# Nanobody design against a bacterial GNAT family N-acetyltransferase

The target is a bacterial GNAT family N-acetyltransferase.

Target sequence: MREGPPQEEQAAADAPALETRVDQRLCYSLSFFARGELVGRAQLHFHDQRTVDIVDLFVVPERRGRGLGKAILRHCLTVARTLGARVVTAHTAPANRPAYRLFLSLGFRPCQEEHHLELDLDRI

Starting nanobody (VHH), numbered sequentially along the chain: QVQLQESGGGLVQAGGSLRLSCVASGRISSDSPMVWFRQAPGKERKFVAAILGTLLIYAESVKGRFTISRDNAKNTVHLQMNSLKPEDTAVYYCHSFLDNEPDDYWGKGTQVTVSS

Folding the sequences together gives this model.
């Protein structure tokens, strides 16, 4: 049997109306240190060359409430911009008030849905 | 008030090496990112490598072959390009920006052509 990719089974024969598109995205994992100690993490997920999603932004519990989250988010934005991003997105519920207010404080604004926050780096 | 000027491009055979330089002037400091992008004919400009403080970032396609470095005394960044391939053929642009400012700064570019 001459076969395509190993992951292909008999799906195409059973689903005449379905179209499958596969998209691969770059992911960068960032770790933030202050005085040699880990203080936070984040991930950058590029949807294309210009659009990046900030995912899993995290400040270690013992360092919260000291402005560190804003510093970490600023650094995420600097790294994203360095990598060529012009639009940065994040997803967080308005009920998560510390995270939501943090994003708003750096110019993110809801777009279409309250959970979807967007920053246009051309407008900073 | 910020200017970036690239140099070091040229024609090289596949497997060869080139060293690009970018001299920054104006308000660019050692804390400013220095970034290389490249643009092949008919394609979008793509990220190649960056130096941001001590952080070095490379596109997967050049990792292990290209090395970015910075000479703060000369306000210059270098891109050492080894094991060059025809797909590395592009105009290479130097790029930087200042935090909290919307303006991006670009050099005029330097042509790199890798022949088979």
């Amino acid at each position: 049997m001459r076969e395509g990719p190993p992951q292909e089974e008999q799906a195409a024969a059973d689903a005449p109306a379905l179209e499958t598109r596969v998209d691969q995205r770059l992911c960068y994992s960032l770790s933030f240190f202050a005085r040699g100690e880990l203080v936070g993490r984040a991930q950058l997920h590029f949807h294309d060359q210009r659009t990046v999603d900030i995912v899993d932004l995290f400040v270690v519990p013992e360092r919260r409430g000291r402005g560190l989250g804003k510093a970490i988010l600023r650094h995420c934005l600097t790294v994203a911009r360095t990598l060529g991003a012009r639009v940065v997105t994040a997803h967080t519920a308005p009920a998560n008030r510390p995270a939501y207010r943090l994003f708003l404080s750096l110019g993110f604004r809801p777009c279409q849905e309250e959970h979807h926050l967007e920053l246009d780096l051309d407008r900073i | 008030q910020v200017q970036l000027q690239e140099s070091g491009g040229g024609l090289v055979q596949a497997g060869g090496s080139l060293r690009l330089s970018c001299v920054a002037s104006g308000r660019i400091s050692s804390d400013s990112p220095m970034v290389w992008f490249r643009q092949a004919p008919g394609k979008e400009r793509k990220f190649v490598a960056a130096i941001l403080g001590t952080l070095l970032i490379y596109a997967e396609s050049v990792k292990g072959r290209f090395t970015i470095s910075r000479d703060n005394a000369k306000n210059t960044v270098h891109l050492q390009m080894n094991s060059l391939k025809p797909e590395d053929t592009a105009v290479y642009y130097c790029h930087s920006f200042l935090d909290n400012e919307p303006d991006d700064y670009w050099g005029k570019g330097t042509q790199v052509t890798v022949s088979s």

All structures and effects on binding described here are computed predictions, not measurements.

## Round 1: F97D

The binder's F97, in CDR3, lies against the target's helical residues T78, R81 and T82. With aspartate in its place, the design ranks far worse than the starting sequence, which remains the reference. The variant cannot be placed reliably on the target. A likely reason is that a short carboxylate covers much less of the helix than a phenyl ring and is costly to bury.

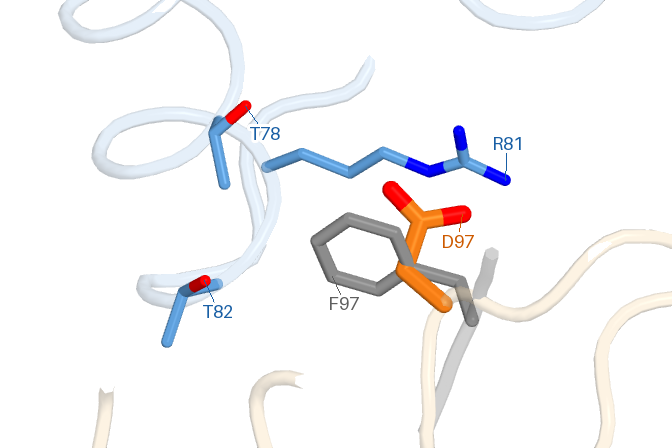
Binder change F97D laid onto the reference pose, with the old side chain gray, the new one orange and target T78, R81 and T82 blue. In every panel, a dashed line is a polar contact in that particular model; a bond that most other predictions lack is treated as absent in the text.

## Round 2: P102Q and D104F

In the binder's CDR3, the P102 backbone hydrogen-bonds to target R81, and D104 forms salt bridges with target R81 and R86. Changing them to glutamine and phenylalanine is predicted to be very damaging, and no dependable complex emerges. Losing the charge that pairs with the arginines could explain this, as could losing proline's restraint on the loop.

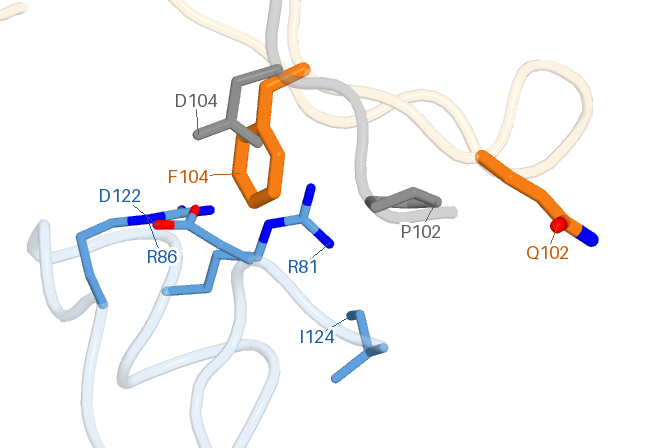
Binder changes P102Q and D104F laid onto the reference pose, near target R81, R86, D122 and I124.

## Round 3: F97Q and D104E

Glutamine replaces the binder's F97 ring over target T78, R81 and T82, while glutamate lengthens D104, the partner of target R81 and R86. The variant scores far below the reference, and its binding mode is uncertain. Keeping the negative charge is not enough here: the polar amide may replace the ring poorly, or the longer acid may misalign the salt bridges.

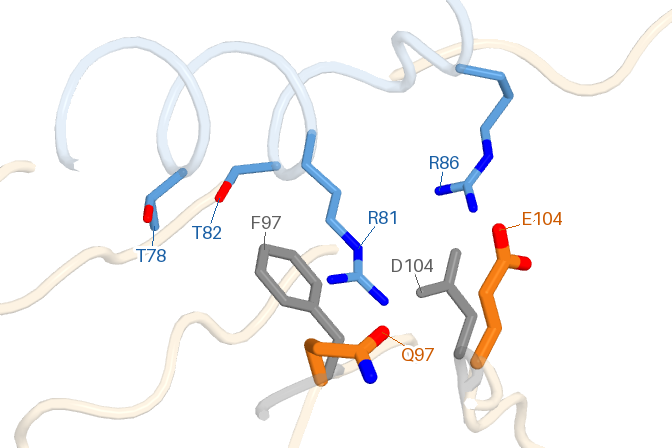
Binder changes F97Q and D104E laid onto the reference pose, with target T78, R81, T82 and R86.

## Round 4: F97W and N100V

The binder's F97, resting on target T78, R81 and T82, grows to tryptophan, and N100, which has no stable target contact, becomes valine. This is expected to be a much weaker binder. Its placement is too doubtful to assign contacts. The indole may be too large for the site, although valine could also disturb CDR3.

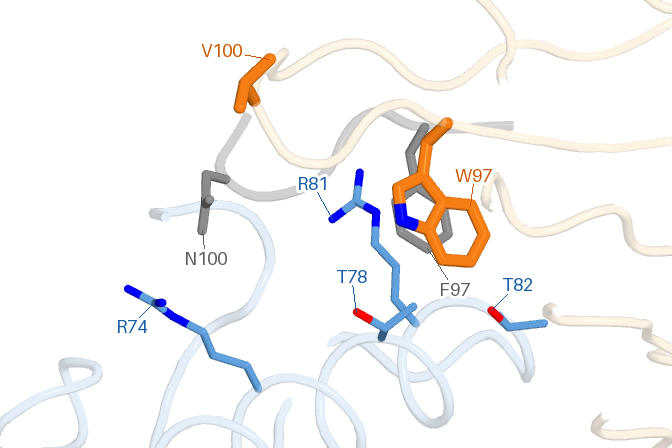
Binder changes F97W and N100V beside target R74, T78, R81 and T82.

## Round 5: V35I, F97R and L98K

The binder's V35, in CDR1, sits against target T82, F97 covers target T78, R81 and T82, and L98 grazes target R81. Changing them to isoleucine, arginine and lysine is expected to hurt severely. No trustworthy pose results. Two added positive charges near the target's arginines are plausibly repulsive, but their effect cannot be separated from the lost ring or the bulkier residue 35.

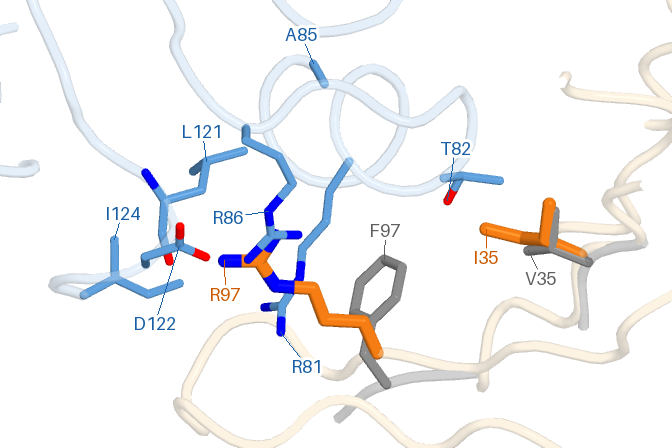
Binder changes V35I and F97R laid onto the reference pose, with target residues including R81, T82 and R86.

## Round 6: M34L, D99E and N100Y

The binder's M34 and N100 make no lasting contact with the target, and D99 only brushes target T78. With leucine at 34, glutamate at 99 and tyrosine at 100, the design ranks better and becomes the reference.

Binder Y100 now lies against R74 in the target helix, while L34 still has no steady partner and E99 stays at the edge of target T78. An aromatic ring suits arginine's long chain and flat, charged tip, so this contact may contribute, though the round does not isolate it.

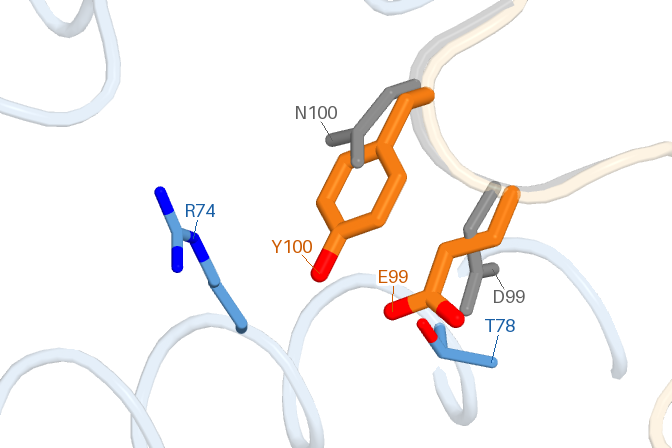
Binder changes D99E and N100Y near target R74 and T78.

## Round 7: V35A

In the current reference, the binder's V35 makes only marginal contact with target T82. Trimming it to alanine is predicted to be advantageous, and the change is carried forward. A35 touches the same threonine just as lightly, so the contacts do not explain the gain. A smaller side chain may let its neighbours settle against the helix.

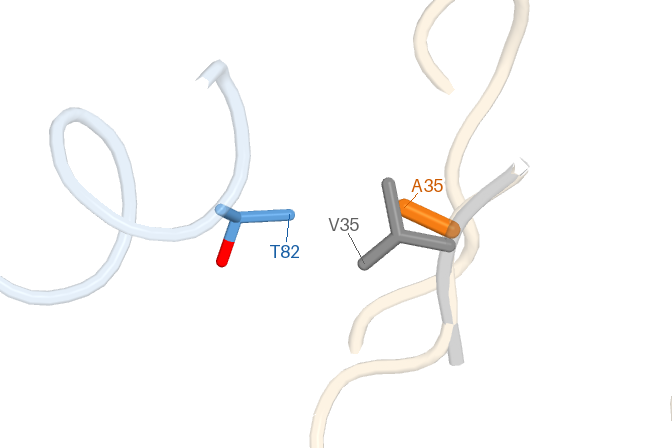
Binder change V35A next to target T82.

## Round 8: L52I and D103Q

The binder's L52, in CDR2, rests on target T78, and the D103 backbone hydrogen-bonds to target R81. The variant with isoleucine and glutamine at these positions scores above the reference and replaces it.

Binder I52 now meets target V79 and T82, while Q103 only skims target R81. Isoleucine branches closer to the backbone than leucine, which may fit this stretch of helix better. Removing an acid from an acid-rich CDR3 could also ease repulsion within the loop, so either change may be responsible.

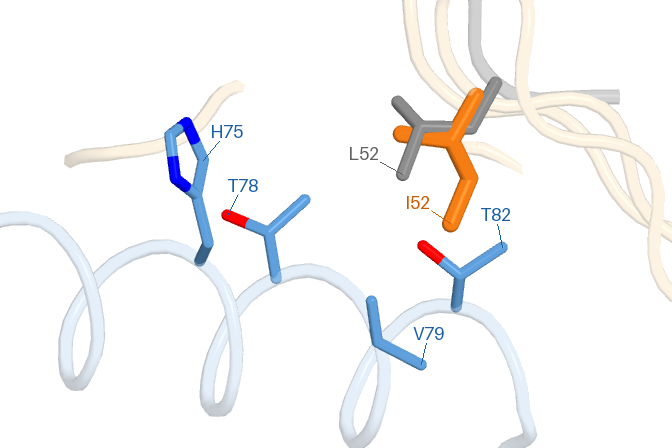
Binder change L52I among target H75, T78, V79 and T82.

## Round 9: A50Q, F97Q and Y100Q

Three binder residues become glutamine: A50 in CDR2, which lightly touches target T82; F97, on target T78, R81 and T82; and Y100, which in this reference hydrogen-bonds to target R74. The design ranks far worse and has no reliable pose. Removing two rings probably strips away contact surface, and the longer residue 50 may crowd the helix.

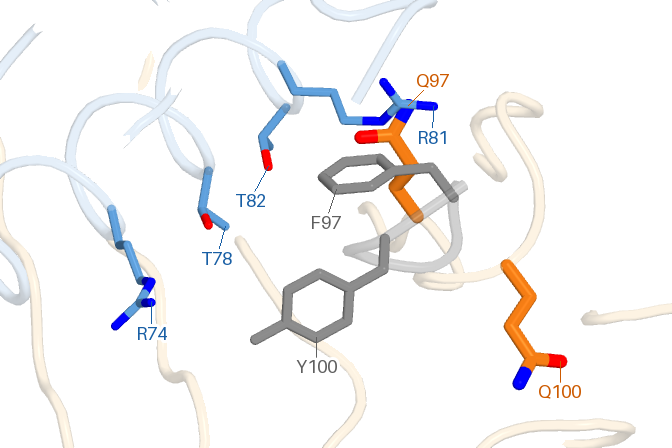
Binder changes F97Q and Y100Q with target R74, T78, R81 and T82.

## Round 10: F97L and D104N

Leucine replaces the binder's F97 over target T78, R81 and T82, and asparagine replaces D104, which pairs with target R81 and R86. Together they are predicted to be highly damaging.

L97 still reaches target R81 and T82 but misses T78, and N104 retains only a glancing contact with target R81. The binder's L98 backbone gains a hydrogen bond to that arginine. However, binder E99 loses the salt bridge it makes with target R74 in the reference, and P102 loses its backbone bonds to target R81 and R86. Even conservative changes thus appear able to unsettle much of CDR3.

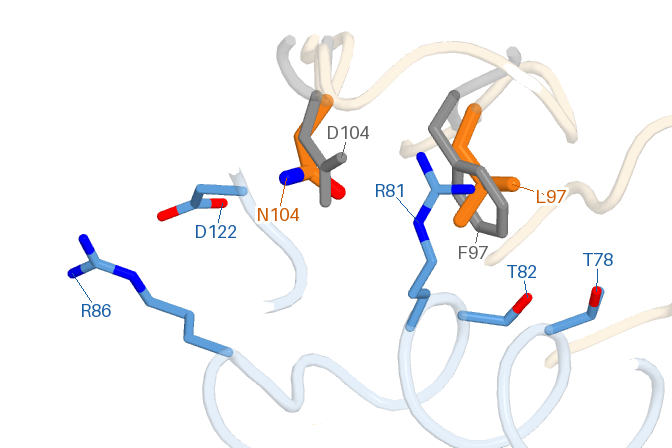
Binder changes F97L and D104N with target T78, R81, T82, R86 and D122.

## Round 11: P33D and A50W

The binder's P33, in CDR1, presses against target T82, which A50 only just reaches. Changing them to aspartate and tryptophan is expected to give a much weaker binder. The complex cannot be modelled with confidence. Several binder residues surround this threonine, so there may be little room for an indole and little water to solvate a charge.

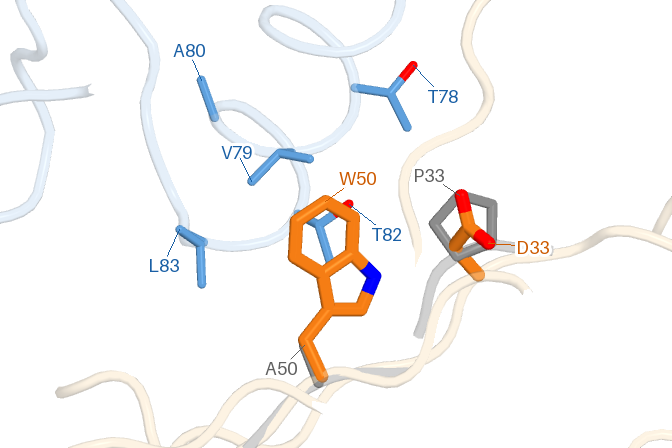
Binder changes P33D and A50W laid onto the reference pose, with target residues including T78, V79, T82 and L83.

## Round 12: P33S, P102E and D104Y

Serine replaces the binder's P33 at target T82. Glutamate replaces P102, which contacts target D122 and bonds through its backbone to target R81 and R86, and tyrosine replaces D104, the acid paired with those arginines. The variant scores far below the reference, with no convincing pose. Moving the acid to position 102 apparently does not compensate, and losing two prolines may loosen both loops.

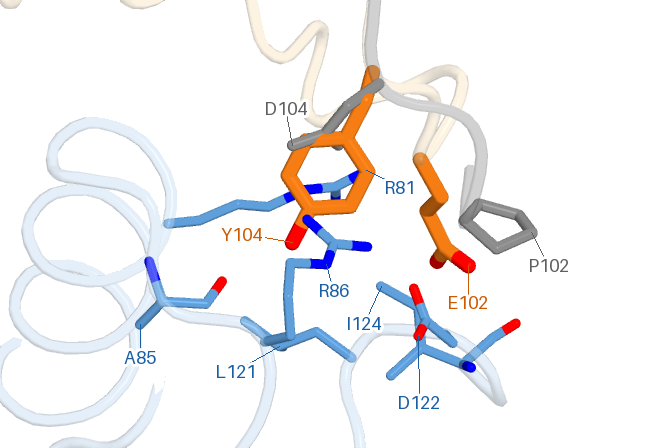
Binder changes P102E and D104Y laid onto the reference pose, with target residues including R81, R86 and D122.

## Round 13: I52Y and F97Y

Tyrosine replaces both the binder's I52, on target V79 and T82, and F97, on target T78, R81 and T82. The pair is expected to hurt greatly.

The binder shifts. Y52 hydrogen-bonds to target H75 and lies against H75, T78 and V79, while Y97 keeps target T78 and R81 but leaves T82. Binder E99 gains contacts with target H75 and still touches target R74, though without the salt bridge. Binder F37 and H95 separate from target L83 and T82, respectively. The larger side chains seem to win new contacts at the expense of a better overall fit.

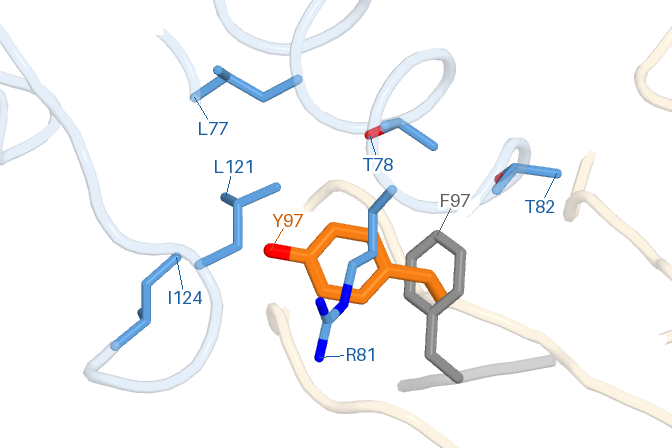
Binder change F97Y with target residues including T78, R81 and T82.

## Round 14: P102I

The binder's P102 sits against target D122, its backbone hydrogen-bonded to target R81 and R86. With isoleucine there, the design ranks worse.

I102 contacts target I124 instead, and the pose moves. New interactions include a salt bridge from binder E44 to target R50, but binder F37 leaves target L83, and both H95 and F97 leave target T82. Proline probably holds the backbone in a shape that suits the arginines, which hydrophobic bulk does not reproduce.

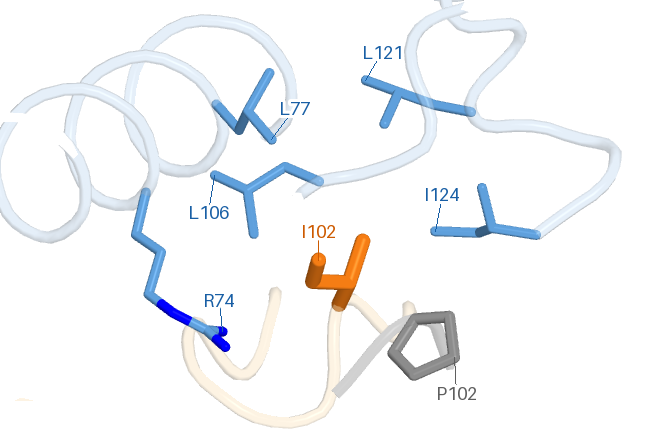
Binder change P102I, with the old binder laid onto the new pose, near target residues including L77, L121 and I124.

## Round 15: E99R and P102Y

The binder's E99 forms a salt bridge with target R74 and a backbone hydrogen bond to target R81, while P102 engages target R81, R86 and D122. Changing them to arginine and tyrosine is predicted to be severely damaging.

R99 lies against target R74, now like charge to like charge, and Y102 meets target I124. Binder F97 loses target T82, and E101 loses its backbone bond to target R81. Charge reversal and a reshaped loop may both contribute.

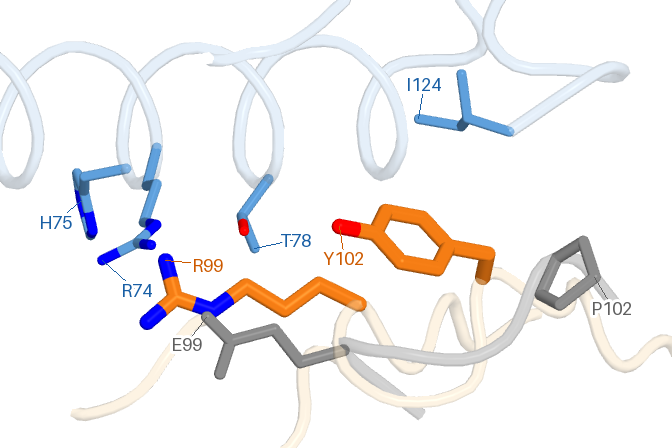
Binder changes E99R and P102Y, with the old binder laid onto the new pose, near target R74, H75, T78 and I124.

## Round 16: F97E

Glutamate replaces the binder's F97 against target T78, R81 and T82. The variant scores far below the reference and has no well-defined pose. As with aspartate in round 1, a nearby arginine does not make this a good place for an acid, probably because the site needs nonpolar cover.

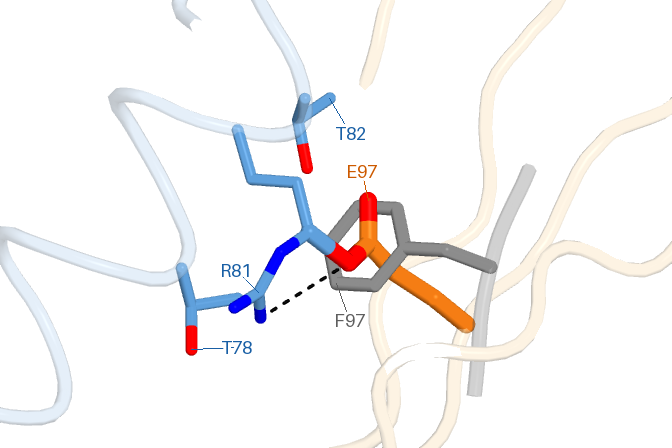
Binder change F97E beside target T78, R81 and T82.

## Round 17: A35P and D104S

The binder's A35, at the margin of target T82, becomes proline, and D104, bridging target R81 and R86, becomes serine. A much weaker binder is expected.

P35 makes fuller contact with target T82, but binder H95 loses its own. S104 scarcely reaches target R81, and the binder's P102 backbone releases target R86. The lost salt bridges are a likely cause, although proline could also distort the backbone at 35.

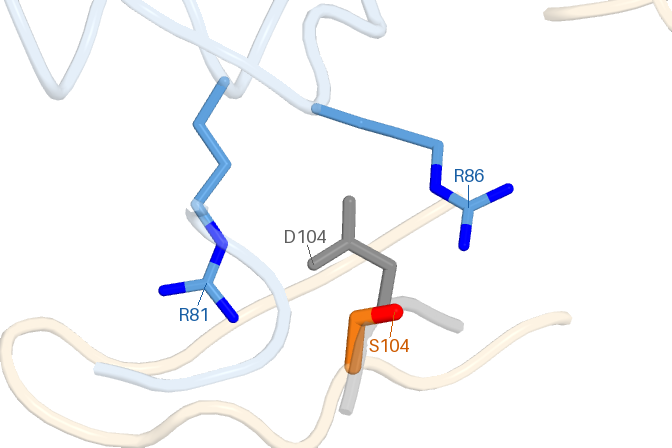
Binder change D104S with target R81 and R86.

## Round 18: P102M and D104N

The binder's P102 and D104 both engage target R81 and R86, and P102 also touches target D122. With methionine and asparagine in their places, the design ranks worse.

In a shifted pose, M102 contacts target L77 and I124, and N104 hydrogen-bonds to target R81 and the backbone of target L121. Binder I52, F97 and E99 gain contacts too, but F37 leaves target L83, and H95 and F97 leave target T82, as in round 14. The new interactions seem to repay only part of what is lost.

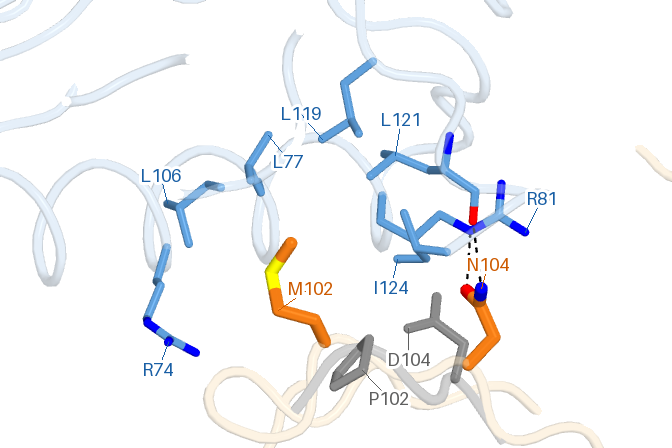
Binder changes P102M and D104N, with the old binder laid onto the new pose, near target residues including L77, R81, L121 and I124.

## Round 19: L34M

The binder's L34, which grazes target T82 in this reference, reverts to methionine. The design ranks about the same, and the reference keeps leucine. M34 makes equally faint contact, suggesting that the gain in round 6 owes more to D99E, N100Y or both.

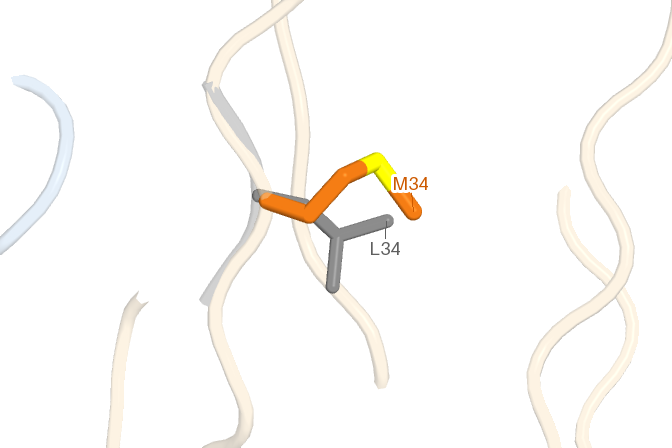
Binder change L34M, with no target residue near enough to be drawn.

## The final design

The best design is the one from round 8, carrying M34L, V35A, L52I, D99E, N100Y and D103Q. It ranks far better than the start, and its interface is predicted with confidence.

Final sequence: QVQLQESGGGLVQAGGSLRLSCVASGRISSDSPLAWFRQAPGKERKFVAAIIGTLLIYAESVKGRFTISRDNAKNTVHLQMNSLKPEDTAVYYCHSFLEYEPQDYWGKGTQVTVSS

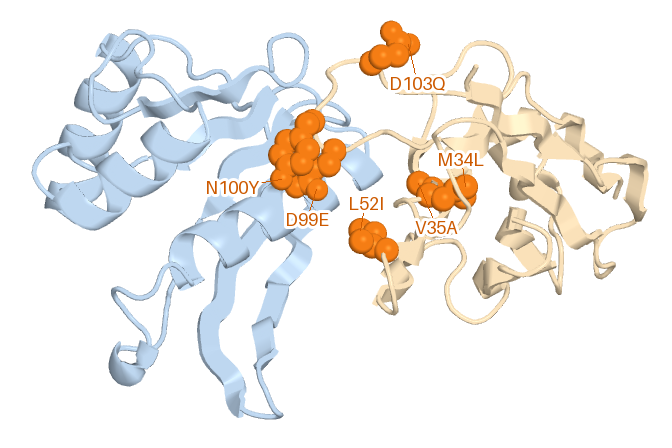
The final complex, with the target pale blue, the binder pale orange and side chains that differ from the start as orange spheres.

## What the target wants from a binder

The predictions favor close, largely nonpolar cover of the target helix from T78 to L83. On the binder, this means phenylalanine at 97, isoleucine at 52 and a small residue at 35, with P33 and H95 against target T82. Binder F37, F47 and I57 meet target L83, and E44 hydrogen-bonds to target Q49, though these positions and H95 are never varied.

Around the target's arginines, the predictions favor acids and a well-positioned CDR3 backbone. Binder D104 pairs with target R81 and R86, P102 offers them its backbone carbonyl, and E99 and Y100 engage target R74.

The clearest things to avoid in the binder are an acid at 97 and isoleucine in place of P102, each predicted to hurt alone. All other replacements at 97, 102 and 104, arginine at 99, polar residues at 33 and larger residues at 50 or 52 also appear in lower-ranking designs, but only alongside other changes. In these models, new contacts do not make up for pulling the binder away from target T82 and L83.